Substitutions in a minibinder against a Gfo/Idh/MocA family oxidoreductase

The starting design is a 68-residue minibinder with three helices, set against a Gfo/Idh/MocA family oxidoreductase from Succinivibrionaceae. Nothing here is measured experimentally: structures and binding effects alike are computational predictions.

Target sequence: MKIAVIGLNWGRVHLSACRELGHEITAVVSRDMEKCRRIADEYGIPGRYQSVSELPGSGFDVISVAVPAAQHYGVLKELQKRSCGIVCEKPVLGFRGTPEMYQDLSGEIFFNYAYPFLQDMDIFYRKLEEMGSIRSISIECLYHLDLNTRFTPEEYFYETVSHPVSLVVHKLQDVVSAVRTAPAEILAQTASGTELRIICREDPSLSGIRHRVTVTGSEARNAAGDDAAPNILRLTGEFVTGSPWHYQPLEYNGKPISEEHFPAADPWYTANKASLGNLLRYFAGEQSRKETLSNGAFDLRKAMIAEDILNCLKA

Starting design: HKKTFEELMDEFRDDLLEIARQYLAAGGNDDALSTAMDAVEDLLASEGVDSIQTAELFSWFEQIIGLP

Predicted structure:
Amino acid sequence: MKIAVIGLNWGRVHLSACRELGHEITAVVSRDMEKCRRIADEYGIPGRYQSVSELPGSGFDVISVAVPAAQHYGVLKELQKRSCGIVCEKPVLGFRGTPEMYQDLSGEIFFNYAYPFLQDMDIFYRKLEEMGSIRSISIECLYHLDLNTRFTPEEYFYETVSHPVSLVVHKLQDVVSAVRTAPAEILAQTASGTELRIICREDPSLSGIRHRVTVTGSEARNAAGDDAAPNILRLTGEFVTGSPWHYQPLEYNGKPISEEHFPAADPWYTANKASLGNLLRYFAGEQSRKETLSNGAFDLRKAMIAEDILNCLKA
Amino acid sequence: HKKTFEELMDEFRDDLLEIARQYLAAGGNDDALSTAMDAVEDLLASEGVDSIQTAELFSWFEQIIGLP
């Protein structure tokens, strides 16, 4: 397929991933024309533009948007009138998005959420299905980053938590309320009675980031034990400053149910490539829309549900 | 053979952390980010890192500076 990529900082991940997946990048867009030229020369890309308005009106099967979230509204408003496939980096509009901006967005827009495509997530989904009814889900994102100066605590909370929230929305799409119960805490309820607790705070004992998702089943473990303890599924990812992201083996009832991996490639790059690959198979006509969403893709409606859980941080 | 991502990290970690410190010292704003990302590209290009591994190191670098 013929693809245009908009934004060349994070968009470099999209360029490399799409090329590895066997697609042709025919245009790039960046305000920085010197950067645009250098990167287009490196990838052999003929079309080089400084704005979305300069893009040819036709000739693309997919346009991939990888600009910062603050630019999403303007770019998507311009692109949503096109008939080609539109892929946009998460979030939809982010912390600065207003209800009026969300209402203006329409059409067949997909959002690149990589978290559902992390390694071993098929094992996570299979186990989650085996657990049956879910009593609670805890999302805990702890951090201590000496080098992070760009975000207020609320902005960082919104941005980092959107990753594991996308995992919950992919499998649980019935959240009926969300309330900020403390500066670093959201409590949400699902129509099925699952409680979602979301925590994101600085922890001075860390040197990096820890993401942890804990799923607690409604049913007790095998009654052969002394206690009627629930079944517990846990995903833990750690980033120690100066080291790659590391995802621990998935844990079920305190036991590993997947293998520890020392990846030959960056886990986030790998997950982003898998997410884009799923969407590109859909746009190529090789996969149904239903299968594409079932694999973990986010259309506009699904992505808005994910952000709505976090919008209580804006109040 | 092709280097693993951990081997690339071992080679470039200190230089990437220095670029991140310079980004912070410049105020950690959009202009400082653009300068930092250009410095990462120039470093990796000068060392002959291929486009795929450059994108992997970009993904890692953005995590260092708290771009989730």
């Amino acid at each position: 397929m013929k693809i245009a990529v908009i934004g060349l900082n994070w968009g470099r991940v999209h360029l490399s991933a799409c090329r590895e997946l066997g697609h042709e990048i025919t245009a790039v867009v960046s305000r920085d024309m010197e950067k645009c030229r250098r990167i287009a020369d490196e990838y052999g890309i003929p079309g080089r533009y400084q704005s979305v308005s300069e893009l040819p009106g036709s000739g693309f099967d997919v346009i991939s948007v990888a600009v910062p979230a603050a630019q999403h509204y303007g770019v998507l408003k311009e692109l949503q009138k096109r008939s080609c496939g539109i892929v946009c980096e998460k979030p939809v509009l982010g912390f600065r998005g207003t209800p009026e901006m969300y209402q203006d967005l329409s059409g067949e827009i997909f959002f690149n959420y990589a978290y559902p495509f992390l390694q071993d997530m098929d094992i996570f989904y299979r186990k989650l299905e085996e657990m049956g009814s879910i009593r609670s889900i805890s999302i805990e994102c702890l951090y201590h980053l000496d080098l992070n100066t760009r975000f207020t605590p609320e902005e960082y909370f919104y941005e980092t938590v959107s990753h594991p929230v996308s995992l919950v929305v992919h499998k649980l799409q019935d959240v009926v309320s969300a309330v900020r119960t403390a500066p670093a805490e959201i409590l949400a309820q699902t129509a099925s009675g699952t409680e979602l607790r979301i925590i994101c705070r600085e922890d001075p004992s860390l040197s990096g980031i820890r993401h942890r998702v804990t799923v607690t089943g409604s049913e007790a473990r095998n009654a052969a034990g002394d206690d009627a303890a629930p079944n517990i599924l846990r995903l833990t990812g750690e980033f120690v400053t100066g080291s790659p992201w590391h995802y621990q083996p998935l844990e079920y009832n305190g036991k590993p149910i997947s293998e520890e991996h020392f990846p030959a490639a960056d886990p986030w790059y790998t997950a982003n490539k898998a997410s884009l690959g799923n969407l590109l198979r859909y746009f190529a006509g090789e996969q149904s829309r239903k299968e594409t969403l079932s694999n973990g893709a986010f259309d506009l409606r699904k992505a808005m549900i994910a952000e709505d859980i976090l919008n209580c941080l804006k109040a | 053979h092709k280097k693993t991502f951990e081997e690339l990290m071992d080679e470039f970690r200190d230089d990437l952390l220095e670029i991140a410190r310079q980004y912070l010292a410049a105020g950690g704003n959009d202009d400082a980010l653009s300068t930092a990302m250009d410095a990462v590209e120039d470093l990796l290009a000068s060392e002959g890192v291929d486009s795929i591994q450059t994108a992997e190191l970009f993904s890692w670098f953005e995590q260092i500076i708290g771009l989730p």

Binder helix 3 supplies much of the interface, lying across target Trp10, Arg12, Asp266 and Tyr269. Helix 1 rests on target loops around Leu147, Pro244 and Ala265, while helix 2 presents acidic side chains to target Lys35 and Arg38. Each step is made from and compared with the reference, the best design so far, which begins as the starting design.

Step 1. Binder Leu33, in helix 2, only grazes target Arg150. Does L33V improve predicted binding to the target?

Result: No, it's roughly neutral, and Leu33 stays. Valine also just brushes Arg150, which suggests that little depends on this contact.

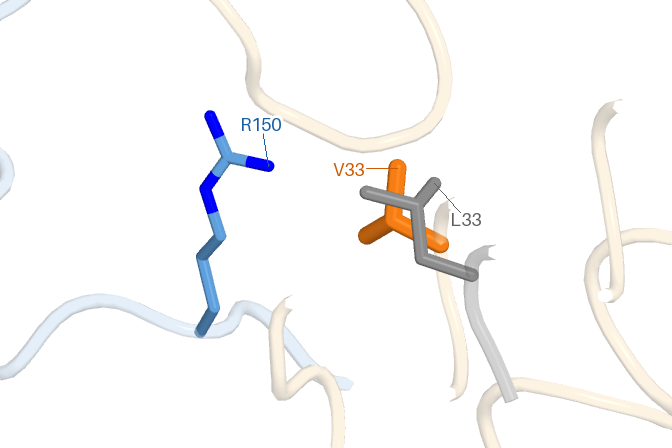
L33V beside target Arg150, with the old side chain in gray, the new one in orange and target residues in blue. Throughout, dashed lines are the polar contacts of just the one model drawn; the text counts only contacts that most of the models share.

Step 2. Binder Glu56, in helix 3, lies against target Ala265, Asp266 and Tyr269 and hydrogen-bonds to the Asp266 backbone. If we introduce E56Q, does predicted binding go down?

Result: No, it goes up, and E56Q enters the reference. Glutamine keeps the hydrogen bond and the contacts with Ala265 and Tyr269. The likely benefit is the removal of a negative charge beside the acidic Asp266.

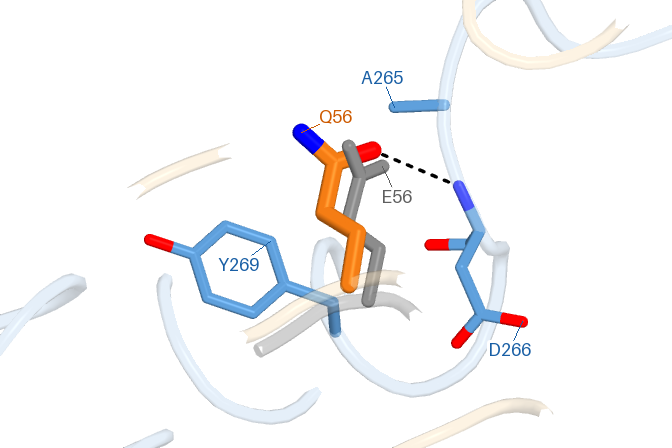
E56Q with target Ala265, Asp266 and Tyr269.

Step 3. Pro68, at the end of the binder's tail, rests against target Phe151, Glu159 and Thr160. Does P68S strengthen the modelled binding?

Result: No, predicted binding gets weaker, so Pro68 stays. Serine leaves those partners and touches target His163. Its small polar side chain probably offers too little to replace the lost packing.

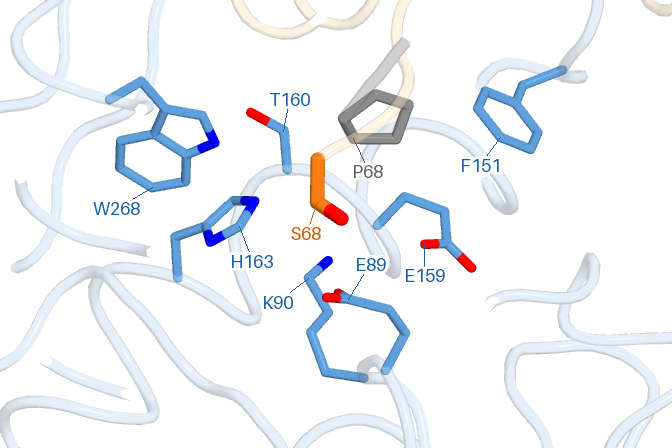
P68S with target residues including Phe151, Glu159, Thr160 and His163.

Step 4. Binder Glu62, in helix 3, sits against target Trp10. Is it correct to say that the E62F variant outperforms the reference in predicted binding?

Result: Correct; it outperforms the reference, and E62F is carried forward. Phenylalanine contacts target Asn9 as well as Trp10. An aromatic ring is plausibly a better neighbor for tryptophan than a carboxylate, which is costly to shield from water. The gain comes despite the loss of the salt bridge from binder Asp30 to target Arg150.

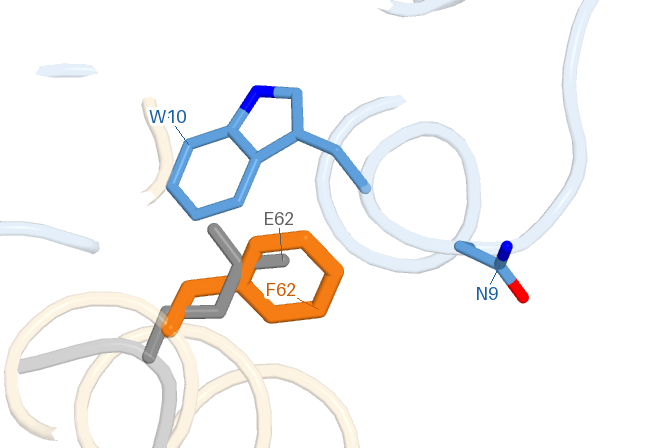
E62F with target Asn9 and Trp10.

Step 5. Binder Gln56 touches target Ala265 and Tyr269 and hydrogen-bonds to the Asp266 backbone. Does Q56N improve computed binding?

Result: No, it's roughly neutral, and Gln56 remains. The shorter asparagine keeps the hydrogen bond and the Tyr269 contact, leaning on Asp266 instead of Ala265. Both amides serve, supporting the idea that charge matters more than length here.

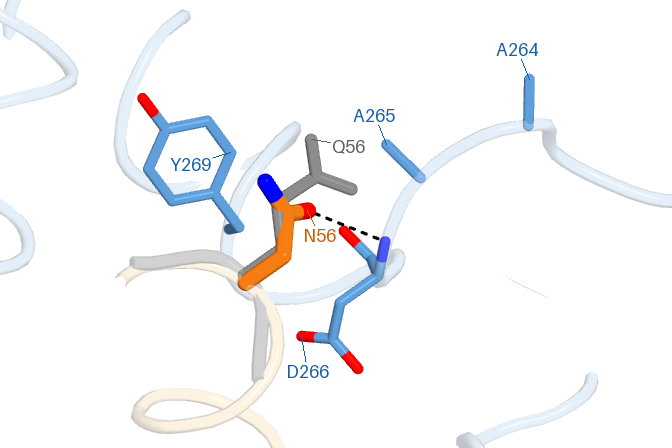
Q56N with target Ala264, Ala265, Asp266 and Tyr269.

Step 6. Binder Phe58, in helix 3, lies against target Arg12. If we introduce F58V, does predicted binding go down?

Result: No, it goes up, and F58V joins the reference. Valine still contacts Arg12, which now also meets binder Thr54 and Ala55, and binder Ser51 gains a hydrogen bond to target Glu42. Removing the bulky ring may let this stretch of helix settle more closely on the target.

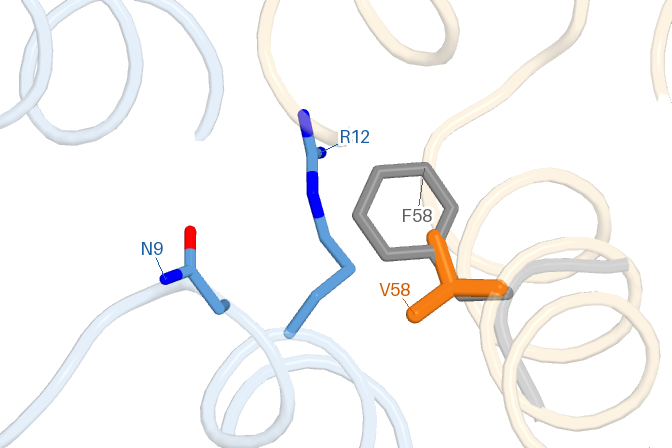
F58V with target Asn9 and Arg12.

Step 7. Binder Met9, in helix 1, touches target Pro244. Binder Glu41, in helix 2, forms a salt bridge with target Arg12 near target Glu42. Binder Ser59, in helix 3, contacts target Trp10 and Tyr269 and hydrogen-bonds to Asp266 and the Tyr269 backbone. Do M9I, E41D and S59Y together strengthen predicted binding?

Result: No, it gets far weaker, and none is kept. Ile9 still touches Pro244, and Asp41 pairs with target Arg12 and Arg38. Tyr59 meets target Trp10 and Trp268 but lacks serine's hydrogen bonds, and binder Gln63 loses its own to target Asp266 and the Trp245 backbone. A large ring disrupting a snug polar site is a plausible cause, though no substitution is tested alone.

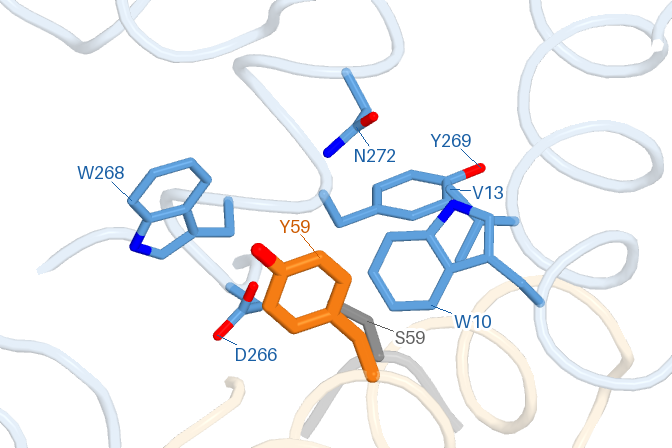
S59Y with target residues including Trp10, Asp266, Trp268 and Tyr269.

Step 8. Binder Asp38, in helix 2, forms salt bridges with target Lys35 and Arg38 but lies near the like charge of target Asp32. Is it correct to say that D38N outperforms the reference in modelled binding?

Result: Incorrect; performance is on par, and Asp38 stays. Asparagine makes only glancing contact with these residues. The lost attraction and the relieved repulsion may roughly cancel.

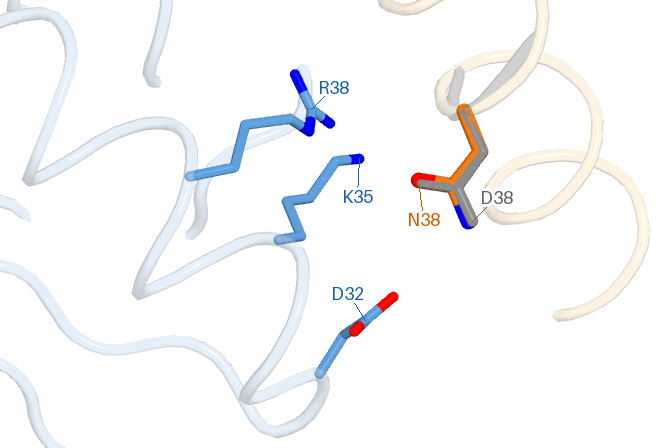
D38N with target Asp32, Lys35 and Arg38.

Step 9. Binder Glu41 pairs with target Arg12. In helix 3, binder Ile52 touches target Glu20, and binder Ala55 sits against target Arg12 and Tyr269. Do E41L, I52Y and A55E together improve predicted binding?

Result: No, they make it far worse, and the reference stands. Leu41 touches Arg12 without a salt bridge, and Tyr52 still meets Glu20. Glu55 pairs with Arg12 and hydrogen-bonds to target Tyr43, but comes close to the acidic target Glu42. Binder Ser51 loses its hold on target Ser16 and Tyr43. Crowding and repulsion around position 55 may outweigh the new bonds, but the effects of the three substitutions cannot be separated.

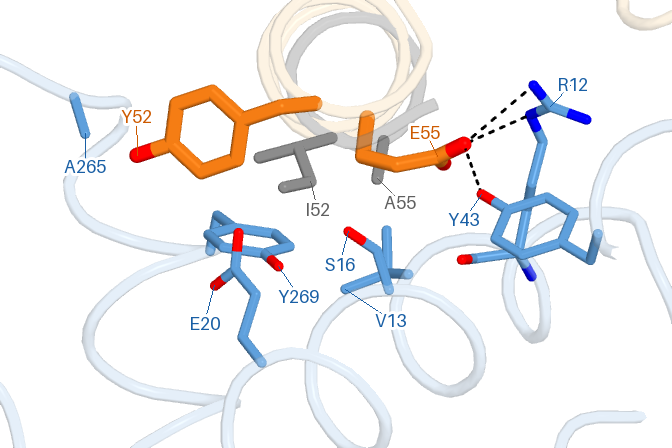
A55E and I52Y with target residues including Arg12, Ser16, Glu20, Tyr43 and Tyr269.

Step 10. Binder Phe5, in helix 1, rests on target Ala265 and Asp266. If we introduce F5I, does computed binding go down?

Result: No, it holds steady, and Phe5 is retained. Isoleucine keeps the Ala265 contact while binder Met9 picks up Asp266, so an aromatic ring seems dispensable here.

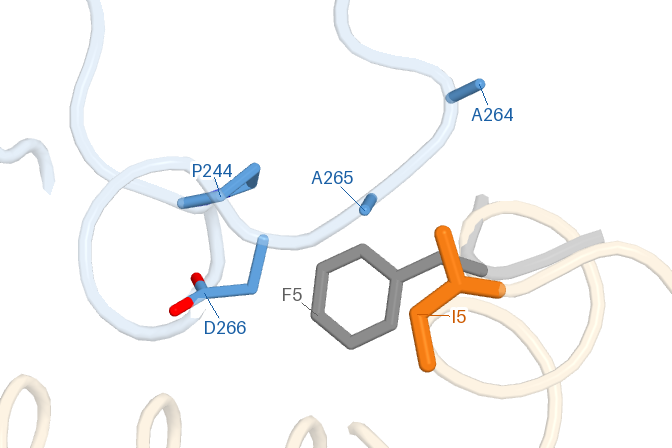
F5I with target Pro244, Ala264, Ala265 and Asp266.

Step 11. Histidine offers a more polar ring where binder Phe5 meets target Ala265 and Asp266. Does F5H strengthen predicted binding?

Result: No, it stays about the same, and the reference is unchanged. Histidine touches the same residues. Together with isoleucine, it suggests a position tolerant of changes in both shape and polarity.

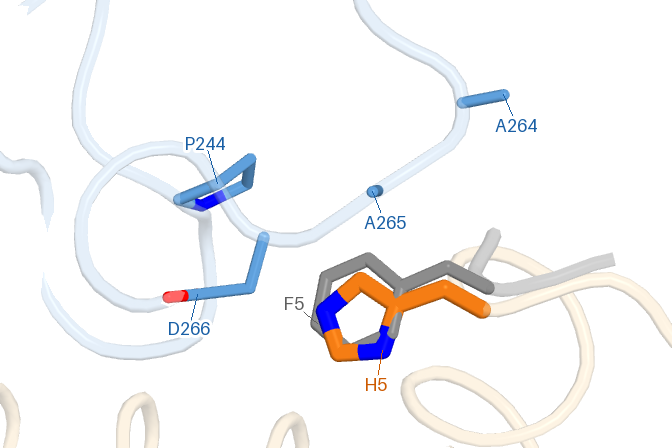
F5H with target Pro244, Ala264, Ala265 and Asp266.

Step 12. Binder Ser51, in helix 3, touches target Tyr43, hydrogen-bonds to target Glu42 and makes a backbone hydrogen bond with target Ser16. Is it correct to say that S51A outperforms the reference in predicted binding?

Result: Incorrect; the two are on par, and Ser51 stays. Alanine gives up the bond to Glu42 and keeps the rest, so the hydroxyl appears to add little.

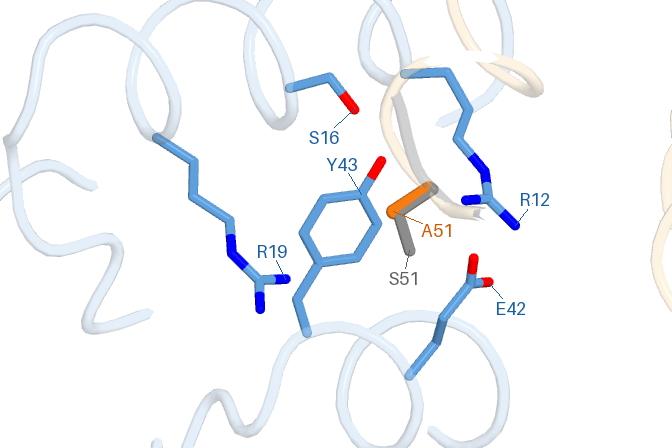
S51A with target residues including Ser16, Glu42 and Tyr43.

Step 13. Binder Leu17, in helix 1, scarcely reaches target Thr241. Does L17V improve modelled binding?

Result: No, it's roughly neutral, and Leu17 remains. The shorter valine has no consistent contact with the target, and the original one is probably too marginal to be missed.

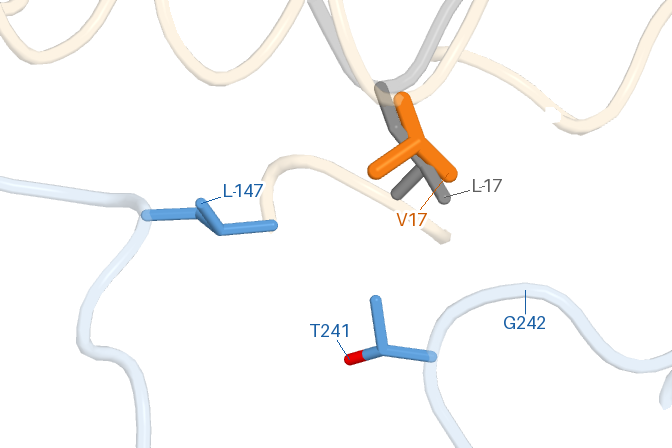
L17V with target Leu147, Thr241 and Gly242.

Step 14. Binder Gly28, in the loop after helix 1, brushes target Arg150. If we introduce G28R, does predicted binding go down?

Result: No, it holds steady, and Gly28 is kept. Arginine reaches target Phe151, while binder Leu67 loses contact with that ring. One contact may simply replace another.

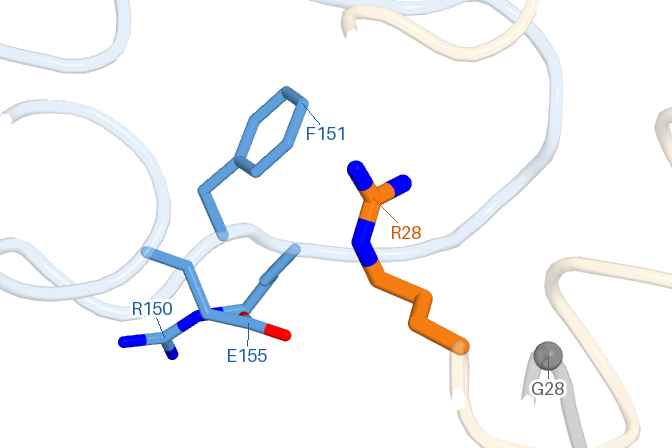
G28R with target Arg150, Phe151 and Glu155.

Step 15. In helix 1, binder Glu6 has no lasting target contact, and binder Leu24 touches target Leu147 and Asn148. Binder Met37, in helix 2, meets target Asn9. Do E6L, L24A and M37I together strengthen predicted binding?

Result: Yes, they strengthen it, and all three enter the reference. Leu6 adds a nonpolar contact with target Pro244. Ala24 keeps Leu147 and gains a backbone hydrogen bond with target Thr149. Ile37 stays on Asn9, which now hydrogen-bonds to binder Ser34. Added hydrophobic contact and a closer fit to the target loop could both help, but no single substitution can be credited.

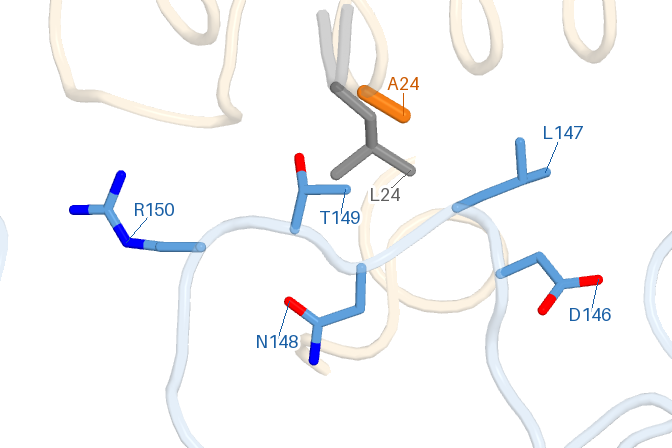
L24A with the target loop from Asp146 to Arg150.

Step 16. In the current reference, binder Pro68 lies against target Ile209, Trp245 and Trp268 and makes a backbone hydrogen bond with target His163. Is it correct to say that P68K outperforms the reference in computed binding?

Result: Incorrect; performance is on par, and Pro68 stays. Lysine instead touches target Trp10 and forms a salt bridge with target Glu89. These may repay the lost packing in a way serine does not, although serine is tested in an earlier reference.

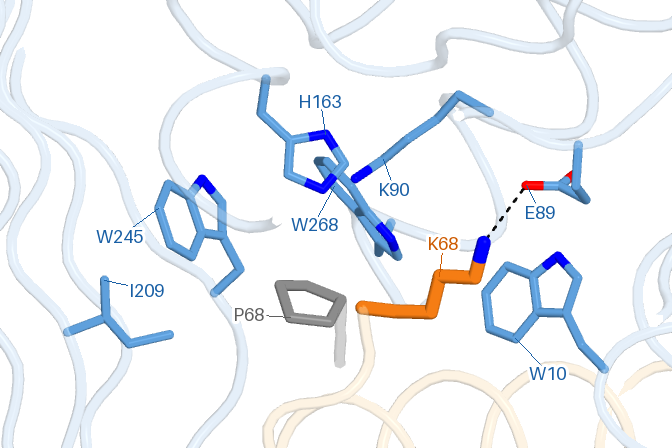
P68K with target residues including Trp10, Glu89, His163, Ile209, Trp245 and Trp268.

Step 17. Binder Asp42, in helix 2, makes only faint contact with target Arg38. Does D42T improve predicted binding?

Result: No, it's roughly neutral, and Asp42 remains. Threonine finds no regular partner on the target, which suggests that this peripheral charge contributes little.

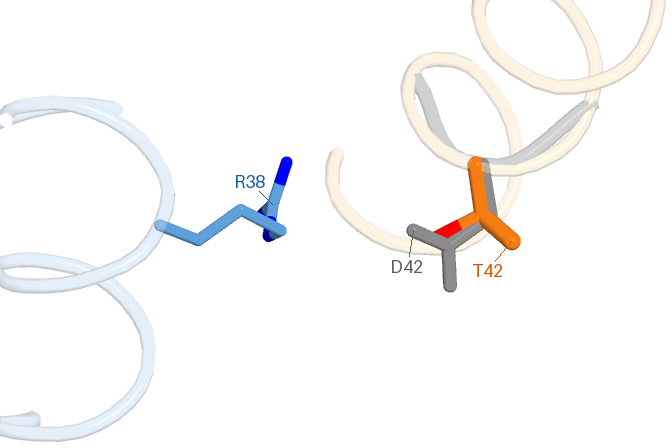
D42T with target Arg38.

The best design overall is the reference from step 15, carrying E6L, L24A, M37I, E56Q, F58V and E62F. Its predicted binding is far better than that of the starting design, and its interface is modelled with confidence.

Final design: HKKTFLELMDEFRDDLLEIARQYAAAGGNDDALSTAIDAVEDLLASEGVDSIQTAQLVSWFFQIIGLP

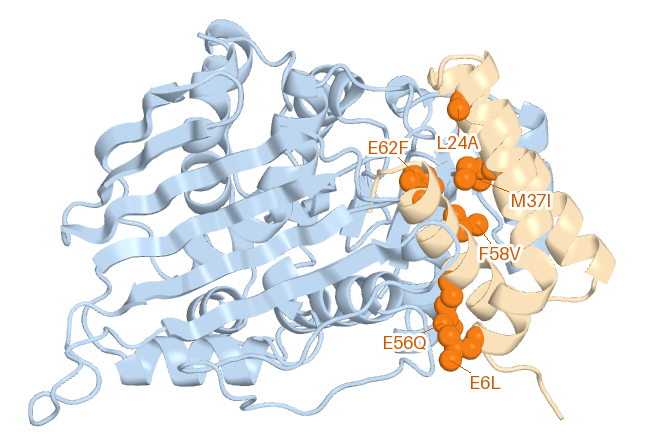
The final complex, with the target in pale blue, the binder in pale orange and the side chains that differ from the start as orange spheres.

The predictions favor an interface carried by binder helix 3. The clearest preferences are a neutral amide at position 56 beside target Asp266, a compact nonpolar residue at 58 against target Arg12, and an aromatic ring at 62 against target Trp10. Binder Leu6, Ala24 and Ile37 are favored as a group on the other helices. Position 68 does better with proline than with serine and also accepts lysine, while positions 5, 17, 28, 33, 38, 42 and 51 tolerate the replacements tried.

The predictions argue against glutamate at binder positions 56 and 62 and a bulky ring at 58. With less certainty, because the evidence comes from combined substitutions, they favor keeping binder Glu41 paired with target Arg12 and leaving binder Ala55 and Ser59 small, avoiding large or charged side chains where these two face the target.